The surface this binder covers is mostly a stretch of strands and their adjoining loops, with a helix along one side. It mixes exposed hydrophobic side chains with acidic and basic ones. It belongs to the [ribosomal protein bS18]-alanine N-acetyltransferase of an unclassified Oleiphilus, and the sequence here may be just one domain of that protein.

Target sequence: MTSISFRDLCKADLDAVLNIERRAYPLPWSQKMLETSLGKDDCFGVERAGVLIGYAFVSYVLDEAHLLNICIDPAYARKGFGRKLLQYTVSKAIQKQANVFFLEVRESNRQAIDLYFSEGFNEVGVRPNYYPAAQGKENAVLMTLELSVDLQV

The starting design is an 89-residue minibinder: VDYRNGFIIWRFLVRVRDGTMDEEKARRFVEMMLDFEEEDFDLLLEDYREMGVDKEAAVKVLRLVRRLAEKKNPEVAELIQRVIEEIEQ

Structure prediction before any mutation:
Amino acid sequence: MTSISFRDLCKADLDAVLNIERRAYPLPWSQKMLETSLGKDDCFGVERAGVLIGYAFVSYVLDEAHLLNICIDPAYARKGFGRKLLQYTVSKAIQKQANVFFLEVRESNRQAIDLYFSEGFNEVGVRPNYYPAAQGKENAVLMTLELSVDLQV
Amino acid sequence: VDYRNGFIIWRFLVRVRDGTMDEEKARRFVEMMLDFEEEDFDLLLEDYREMGVDKEAAVKVLRLVRRLAEKKNPEVAELIQRVIEEIEQ
């Protein structure tokens, strides 16, 4: 039995995505934001035994990809599924001939930052007071992964 | 603010800073900016200051972008003009 599989998501997946999003984050995306992204962006899901356990949303500006959201159901956390979903998502951006993969991440989200570094992302900037937080606002760390070199190899 | 707009703004300013903005790219950014709100342009000004983009380079590109936007959405062009004025003060 394969442990996981990947697929495209669409608006019909809204309820499953919303359920995971609300359980995963203290400040989740709204239902409207999720629905808009599912209709507009490249949306990928990871499933286990036919059940959605995570998702990632990607948009593009010119030949540059932006990771808008990546989430694993907390019940399936810390099993390497987030890394596999990230790798799948990057592979899809390469297939679309993106040259760079960008993301923003909360400065306090050390686990995600460490994952991104381990996958070859580098920090390229900080956006002060970008995210709402329980006590005011929090900085965003901006990170990039260069993709064009991999295509030549 | 829509996170997509923050990404668009950052990438726009990187190309201004690096001198890699041409008219074709400017037209594509204008298309993405046509539904920007006032707060998106506030973020653009904020990011401009944080990134330390050269004033003359920024104004030159913003004038091009304003001119390209004017025919399609005069309200967006006016917001761009206000950013230019803030930078030139």
């Amino acid at each position: 039995m394969t442990s996981i599989s990947f697929r495209d998501l669409c608006k019909a997946d809204l309820d499953a995505v919303l359920n995971i999003e609300r359980r995963a984050y203290p400040l989740p995306w709204s239902q409207k934001m999720l629905e808009t992204s599912l209709g507009k962006d490249d949306c990928f899901g990871v499933e286990r035994a036919g059940v959605l356990i995570g998702y990632a949303f990607v948009s593009y500006v010119l030949d540059e990809a932006h990771l808008l959201n990546i989430c694993i159901d907390p019940a399936y956390a810390r099993k390497g599924f987030g890394r596999k979903l990230l790798q799948y998502t990057v592979s899809k951006a390469i297939q679309k001939q993106a040259n760079v993969f960008f993301l923003e991440v909360r400065e306090s989200n050390r686990q995600a930052i460490d994952l991104y570094f381990s996958e070859g992302f580098n920090e390229v900037g900080v956006r002060p007071n970008y995210y709402p937080a329980a006590q005011g606002k929090e900085n965003a760390v901006l990170m990039t992964l260069e993709l064009s070199v991999d295509l030549q190899v | 603010v829509d996170y997509r707009n923050g990404f668009i703004i950052w990438r726009f300013l990187v190309r201004v800073r690096d001198g890699t903005m041409d008219e074709e790219k400017a037209r594509r950014f204008v298309e993405m900016m046509l539904d920007f709100e006032e707060e998106d342009f506030d973020l653009l000004l904020e990011d401009y200051r944080e990134m330390g983009v050269d004033k003359e380079a920024a104004v030159k590109v913003l004038r091009l972008v304003r001119r390209l936007a004017e025919k399609k959405n005069p309200e967006v062009a006016e917001l761009i003009q206000r950013v230019i004025e803030e930078i030139e003060q």

All structures and binding outcomes described here are computed, not measured. The binder's first helix makes most of the contacts, with its second and third helices touching the margins. Each candidate is made from the best design so far, called the baseline, and compared with it. Mutations are always in the binder.

Q: Trp10, in the binder's first helix, rests against the target's Phe102 and Leu142. What does Trp10Phe do?

A: The candidate is predicted to bind more weakly, and the baseline stays. No reliable model of the complex emerges. Phenylalanine is still aromatic, but its smaller ring may cover this hydrophobic patch less fully.

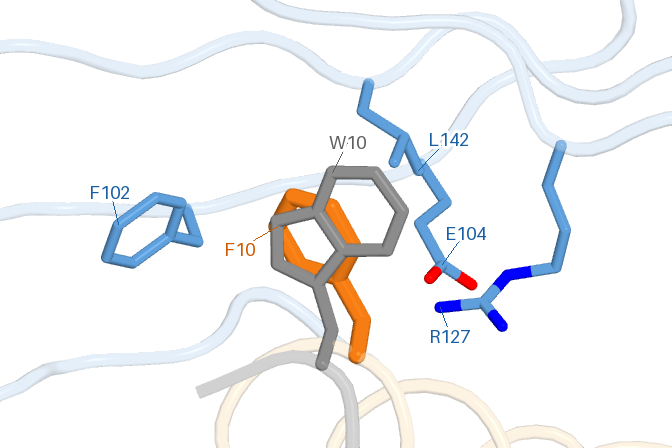
Trp10Phe, with the old side chain in gray, the new one in orange, and target residues Phe102, Glu104, Arg127 and Leu142 in blue. Here and below, any dashes link polar atoms that lie close in one sampled model; some don't hold up in repeat predictions, and the text doesn't count them.

Q: What if Trp10Asp puts an acid in place of the ring that meets target Phe102 and Leu142?

A: It is inferior by the score and is dropped. Its placement on the target is uncertain, though a short, charged side chain is probably a poor partner for nonpolar ones.

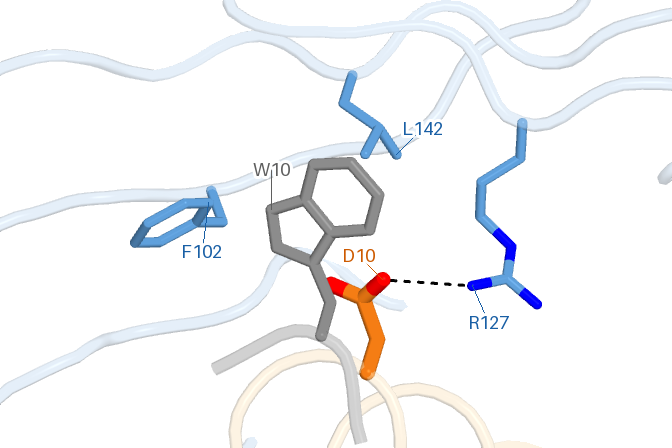
Trp10Asp beside target Phe102, Arg127 and Leu142.

Q: Binder Phe7, also in the first helix, touches target Val61, Glu64, Ala65, His66 and Phe102. How does Phe7Met fare?

A: It is predicted to bind far more tightly and becomes the baseline. Met7 keeps target His66 and Phe102, trades the other partners for Leu103 and Glu104, and makes a backbone hydrogen bond with Glu104. Nearby, binder Arg4 gains contact with target Trp29 and a hydrogen bond to Ser37, binder Arg11 reaches target His66, and binder Tyr3 leaves target Trp29. A flexible, unbranched side chain may settle against these strands better than a rigid ring.

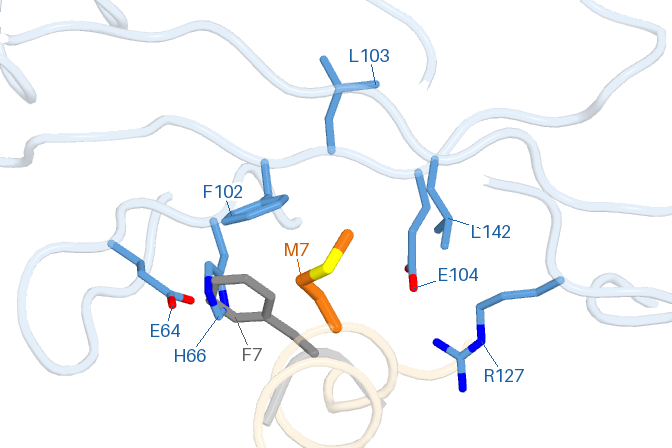
Phe7Met among target His66, Phe102, Leu103 and Glu104.

Q: Further along that helix, binder Arg15 touches target Leu62 and forms salt bridges with Asp63 and Glu64. What happens when Arg15Tyr is combined with Trp10Phe, at the target's Phe102 and Leu142 patch?

A: Predicted binding is much weaker, so neither mutation is kept. The complex cannot be modelled with confidence. The smaller ring, the lost charge or both could be responsible.

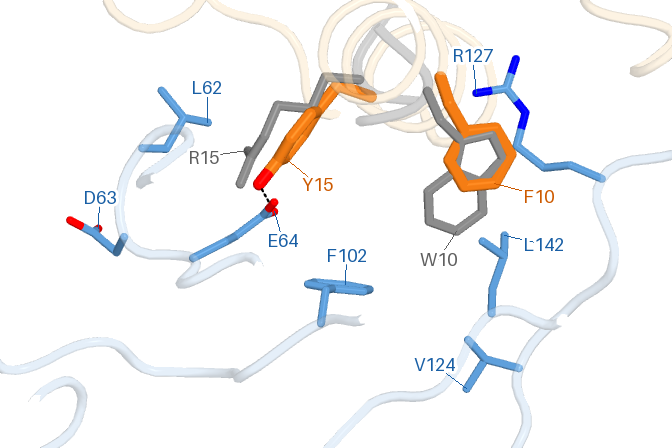
Trp10Phe and Arg15Tyr with target Leu62, Asp63, Glu64, Phe102 and Leu142.

Q: The target's Arg127 makes a hydrogen bond with the backbone of binder Gly6, in the first helix, and a salt bridge with binder Asp47, in the third. What comes of Gly6Ser with Asp47Ala?

A: By the score, the pair is far inferior, and the baseline holds. There is no dependable structure to inspect. Alanine cannot form the salt bridge and serine may crowd a close backbone approach, but their effects cannot be separated.

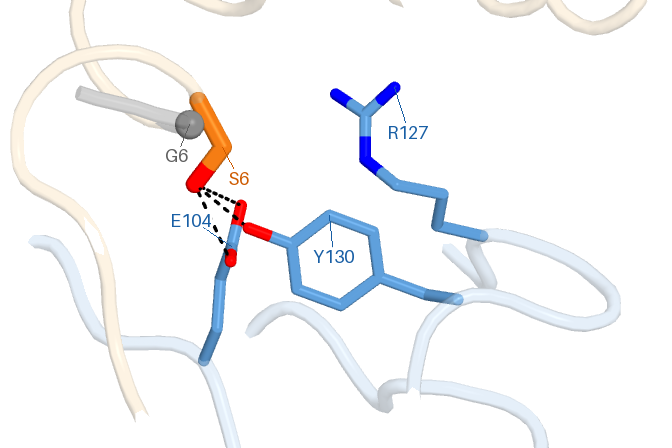
Gly6Ser near target Glu104, Arg127 and Tyr130.

Q: Binder Arg28, in the second helix, lies against target Leu62, while binder Trp10 covers target Phe102 and Leu142. How do Trp10Leu and Arg28Leu perform together?

A: This candidate is expected to bind far more weakly and is set aside. Its binding arrangement is unresolved. Leucine may be too small to replace tryptophan, although the change at position 28 could also contribute.

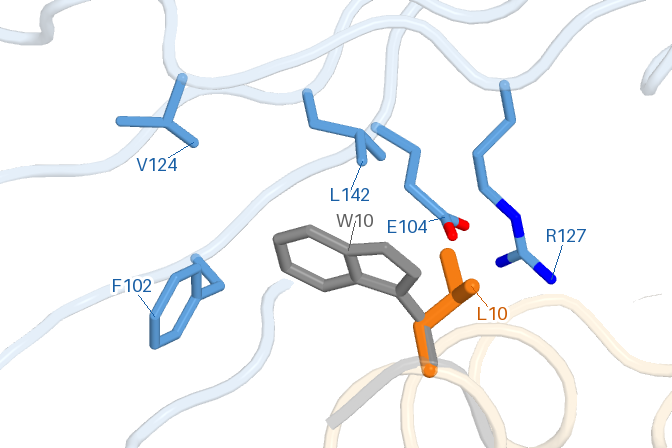
Trp10Leu, overlaid on the earlier design's pose, with target Phe102, Val124, Arg127 and Leu142.

Q: With Met7 in the binder, Trp10 still meets target Phe102 and Leu142. What does Trp10Phe alone do in this setting?

A: It is far inferior by the score, so tryptophan stays. Again the binder has no clear placement. Shrinking the ring is enough for a large predicted loss, and could account for the earlier result with Arg15Tyr.

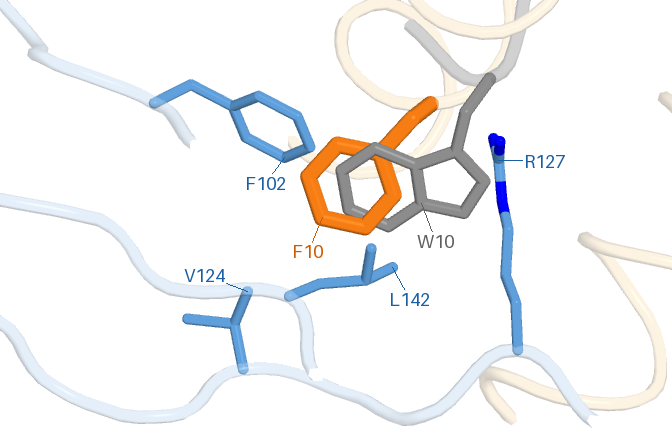
Trp10Phe facing target Phe102, Val124, Arg127 and Leu142.

Q: Binder Met7 contacts target His66, Phe102, Leu103 and Glu104, whereas Tyr48, in the binder's third helix, has no consistent partner on the target. What follows from Met7Phe plus Tyr48His?

A: Binding is predicted to be much weaker, and both are discarded. No trustworthy complex results. Restoring phenylalanine undoes the earlier gain and probably explains much of the drop, leaving the effect of His48 unknown.

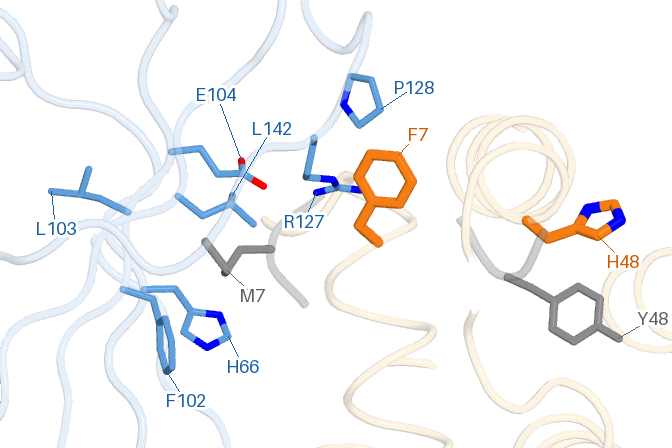
Met7Phe and Tyr48His, overlaid on the earlier design's pose, with target His66, Phe102, Glu104, Arg127 and Pro128.

Q: Arg11, in the binder's first helix, forms a salt bridge with target Glu64 and leans on it, His66 and Phe102. Leu43, in the binder's third helix, touches target Tyr130. What about Arg11Thr with Leu43Ile?

A: The candidate is far inferior by the score and is not carried forward. Thr11 touches target Val61 and Glu64 and hydrogen-bonds to Glu64 and His66, while Ile43 only grazes target Arg127 and Tyr130. Binder Met7 gains target Leu68 but loses its hydrogen bond to Glu104, and binder Arg4 loses target Trp29 and Ser37. The new hydrogen bonds apparently do not repay the lost salt bridge and looser packing, though neither mutation can be singled out.

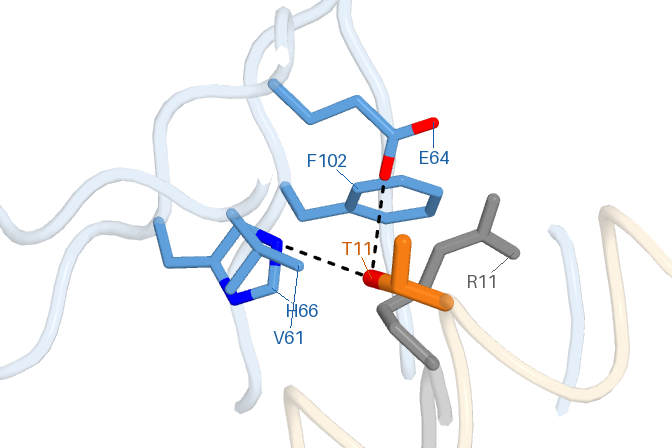
Arg11Thr with target Val61, Glu64, His66 and Phe102.

Q: Near the start of the first helix, binder Tyr3 rests on target Tyr130, and further along, binder Ile8 just brushes target His66. What is the effect of Tyr3Pro and Ile8Leu?

A: The pair is far superior by the score and joins Met7 in the new baseline. Pro3 sits against target Trp29, and Leu8 against target Val61. Binder Met7 adds target Leu67 and Leu68, and binder Trp10 adds target Gly125. In exchange, Met7 loses its hydrogen bond to target Glu104, and binder Arg4 gives up target Trp29 and Ser37. Proline suits helix starts and aromatic faces, and leucine generally suits helices better than isoleucine. Closer nonpolar packing is a plausible cause, with the credit belonging to the pair.

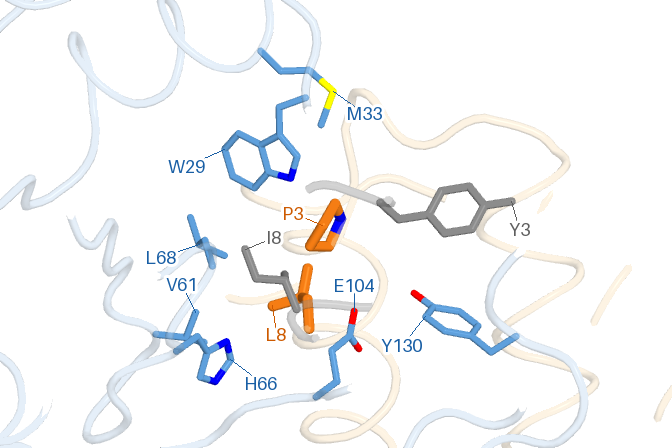
Tyr3Pro and Ile8Leu with target Trp29, Val61, His66 and Tyr130.

Q: Binder Arg4, in the first helix, touches target Lys40 and Leu68. It forms a salt bridge with target Asp41 but also sits near the positive charge of Lys40. What does reversing its charge with Arg4Glu do?

A: The candidate is predicted to bind far more weakly, so arginine remains. No convincing bound arrangement is found. Any attraction to target Lys40 is presumably outweighed by repulsion from Asp41 and the loss of arginine's long packing surface.

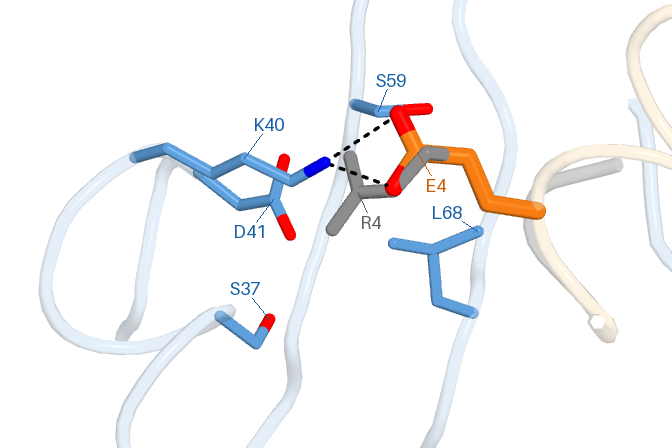
Arg4Glu near target Ser37, Lys40, Asp41 and Leu68.

Q: Binder Asp2, in a loop, makes no lasting target contact, while binder Arg11 pairs with target Glu64 and lies along His66 and Phe102. How does Asp2Leu with Arg11Met compare?

A: It falls far below the baseline by the score and is rejected. Its contacts cannot be established. Methionine offers length without charge, so the missing salt bridge is a reasonable suspect, as with Thr11, but Asp2Leu may matter too.

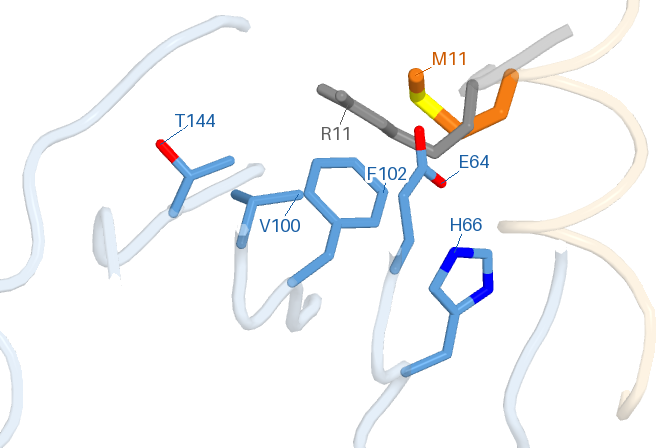
Arg11Met beside target Glu64, His66, Val100 and Phe102.

Q: In the current baseline, binder Trp10 spans target Phe102, Gly125, Arg127 and Leu142. How does Trp10Phe fare here?

A: Predicted binding is weaker, and the baseline is unchanged. Phe10 keeps target Phe102 and Leu142 and picks up Val124, but no longer reaches Gly125 or Arg127. This supports the idea that the breadth of tryptophan's double ring is what suits the site.

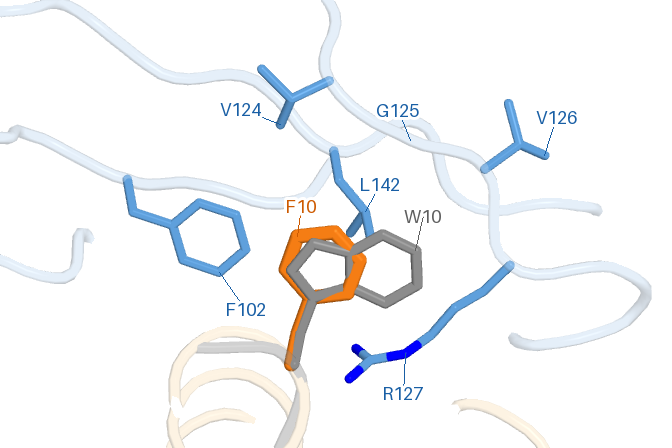
Trp10Phe among target Phe102, Val124, Gly125, Arg127 and Leu142.

Q: Binder Asp47 forms its salt bridge with target Arg127 from the third helix. What results from Asp47Leu?

A: Much weaker binding is predicted, so aspartate is retained. The model gives no firm position for the binder. Leucine cannot balance the arginine's charge, which suggests that this ion pair helps hold the third helix against the target.

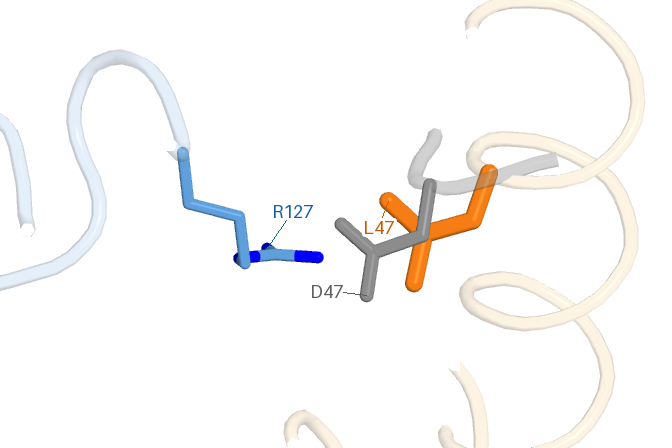
Asp47Leu next to target Arg127.

Q: The backbone of binder Gly6 hydrogen-bonds to target Arg127, and binder Arg15 engages target Leu62, Asp63 and Glu64. What do Gly6Asp and Arg15Tyr do together?

A: They make the design far inferior by the score and are left behind. Asp6 touches and hydrogen-bonds to target Tyr130, losing the bond to Arg127. Tyr15 keeps target Leu62 and exchanges its salt bridges for a hydrogen bond to Glu64. Binder Arg28 gains a hydrogen bond to the backbone of target Leu62, and binder Asp35 a salt bridge with target Lys40. However, binder Arg4, Met7 and Trp10 lose target Lys40, Leu67 and Gly125, respectively, which suggests a less well seated first helix.

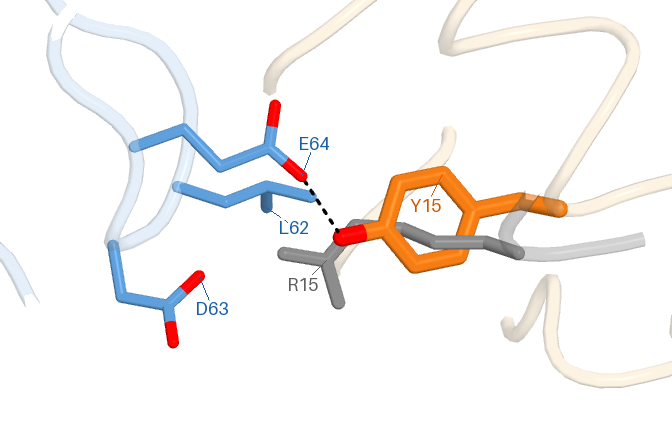
Arg15Tyr with target Leu62, Asp63 and Glu64.

Q: What if Arg15Tyr is made alone, replacing the arginine that touches target Leu62 and pairs with Asp63 and Glu64?

A: The candidate is about level by the score, and the baseline stays. Tyr15 lies against target Leu62 and Glu64 and hydrogen-bonds to the latter, which may offset the lost salt bridges. That points to Gly6Asp, alone or in combination, as the likely source of the previous loss.

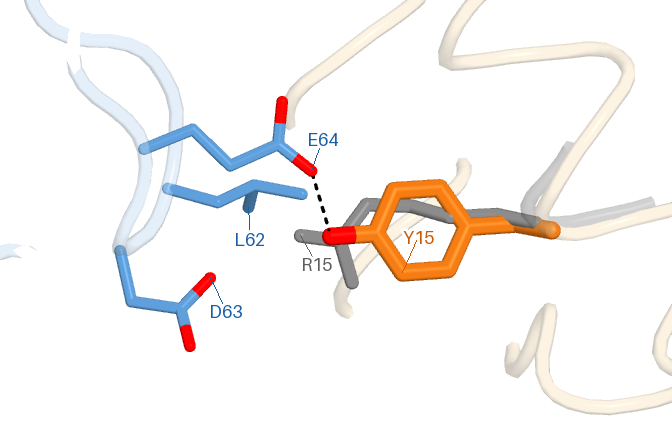
Arg15Tyr beside target Leu62, Asp63 and Glu64.

Q: Binder Val14 sits in the first helix without any persistent target contact. What does Val14Ser change?

A: Predicted binding is essentially the same, and the mutation is not adopted. Ser14 finds no regular partner either, so this position probably contributes little to the interface.

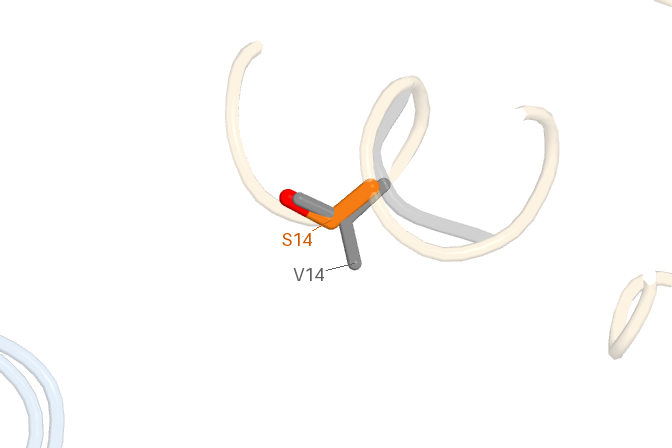
Val14Ser, with no target residue near enough to be drawn.

Q: Binder Gly6 bonds through its backbone to target Arg127, which binder Trp10 also touches, along with target Phe102, Gly125 and Leu142. How does Gly6Asp with Trp10Phe turn out?

A: It is predicted to bind far more weakly and is not kept. The complex is too uncertain to interpret. Both mutations may disturb the hold on target Arg127, as their earlier models suggest.

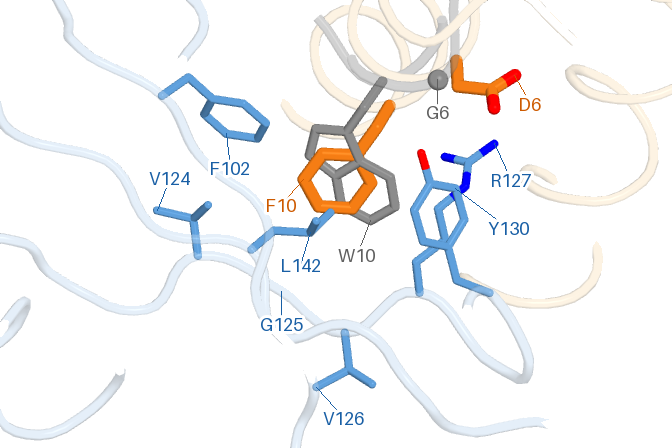
Trp10Phe and Gly6Asp with target Phe102, Gly125, Arg127, Tyr130 and Leu142.

The best design overall carries Tyr3Pro, Phe7Met and Ile8Leu. It is predicted to bind far more tightly than the starting design, and its interface is modelled with confidence.

Final sequence: VDPRNGMLIWRFLVRVRDGTMDEEKARRFVEMMLDFEEEDFDLLLEDYREMGVDKEAAVKVLRLVRRLAEKKNPEVAELIQRVIEEIEQ

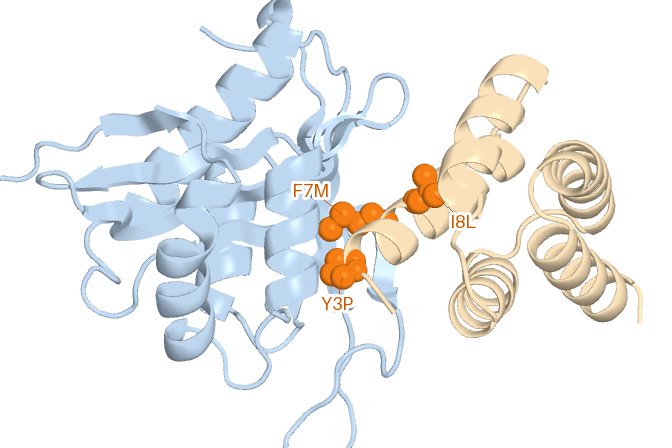
The whole final complex, with the target in pale blue, the binder in pale orange, and side chains that differ from the start as orange spheres.

For this target, the predictions favor a first helix that fits closely against the strands. Binder position 7 does better with flexible methionine than with phenylalanine, reaching target His66 to Leu68 and Phe102 to Glu104. Position 10 favors the broad ring of tryptophan over target Phe102 and Leu142. Proline at 3 and leucine at 8, tested only together, supply nonpolar contacts with target Trp29 and Val61.

Around that core, the predictions favor complementary charges: binder Arg4 for target Asp41, and binder Asp47 for target Arg127. Binder Arg11, opposite target Glu64, and binder Gly6, whose backbone meets target Arg127, also look worth keeping, although that evidence comes from paired mutations. There is more freedom at position 14, which tolerates serine, and at 15, which tolerates tyrosine. The changes to avoid, by these predictions, are a smaller residue at 10, an acid at 4, a nonpolar replacement at 47 and, probably, added bulk at 6 or loss of the positive charge at 11.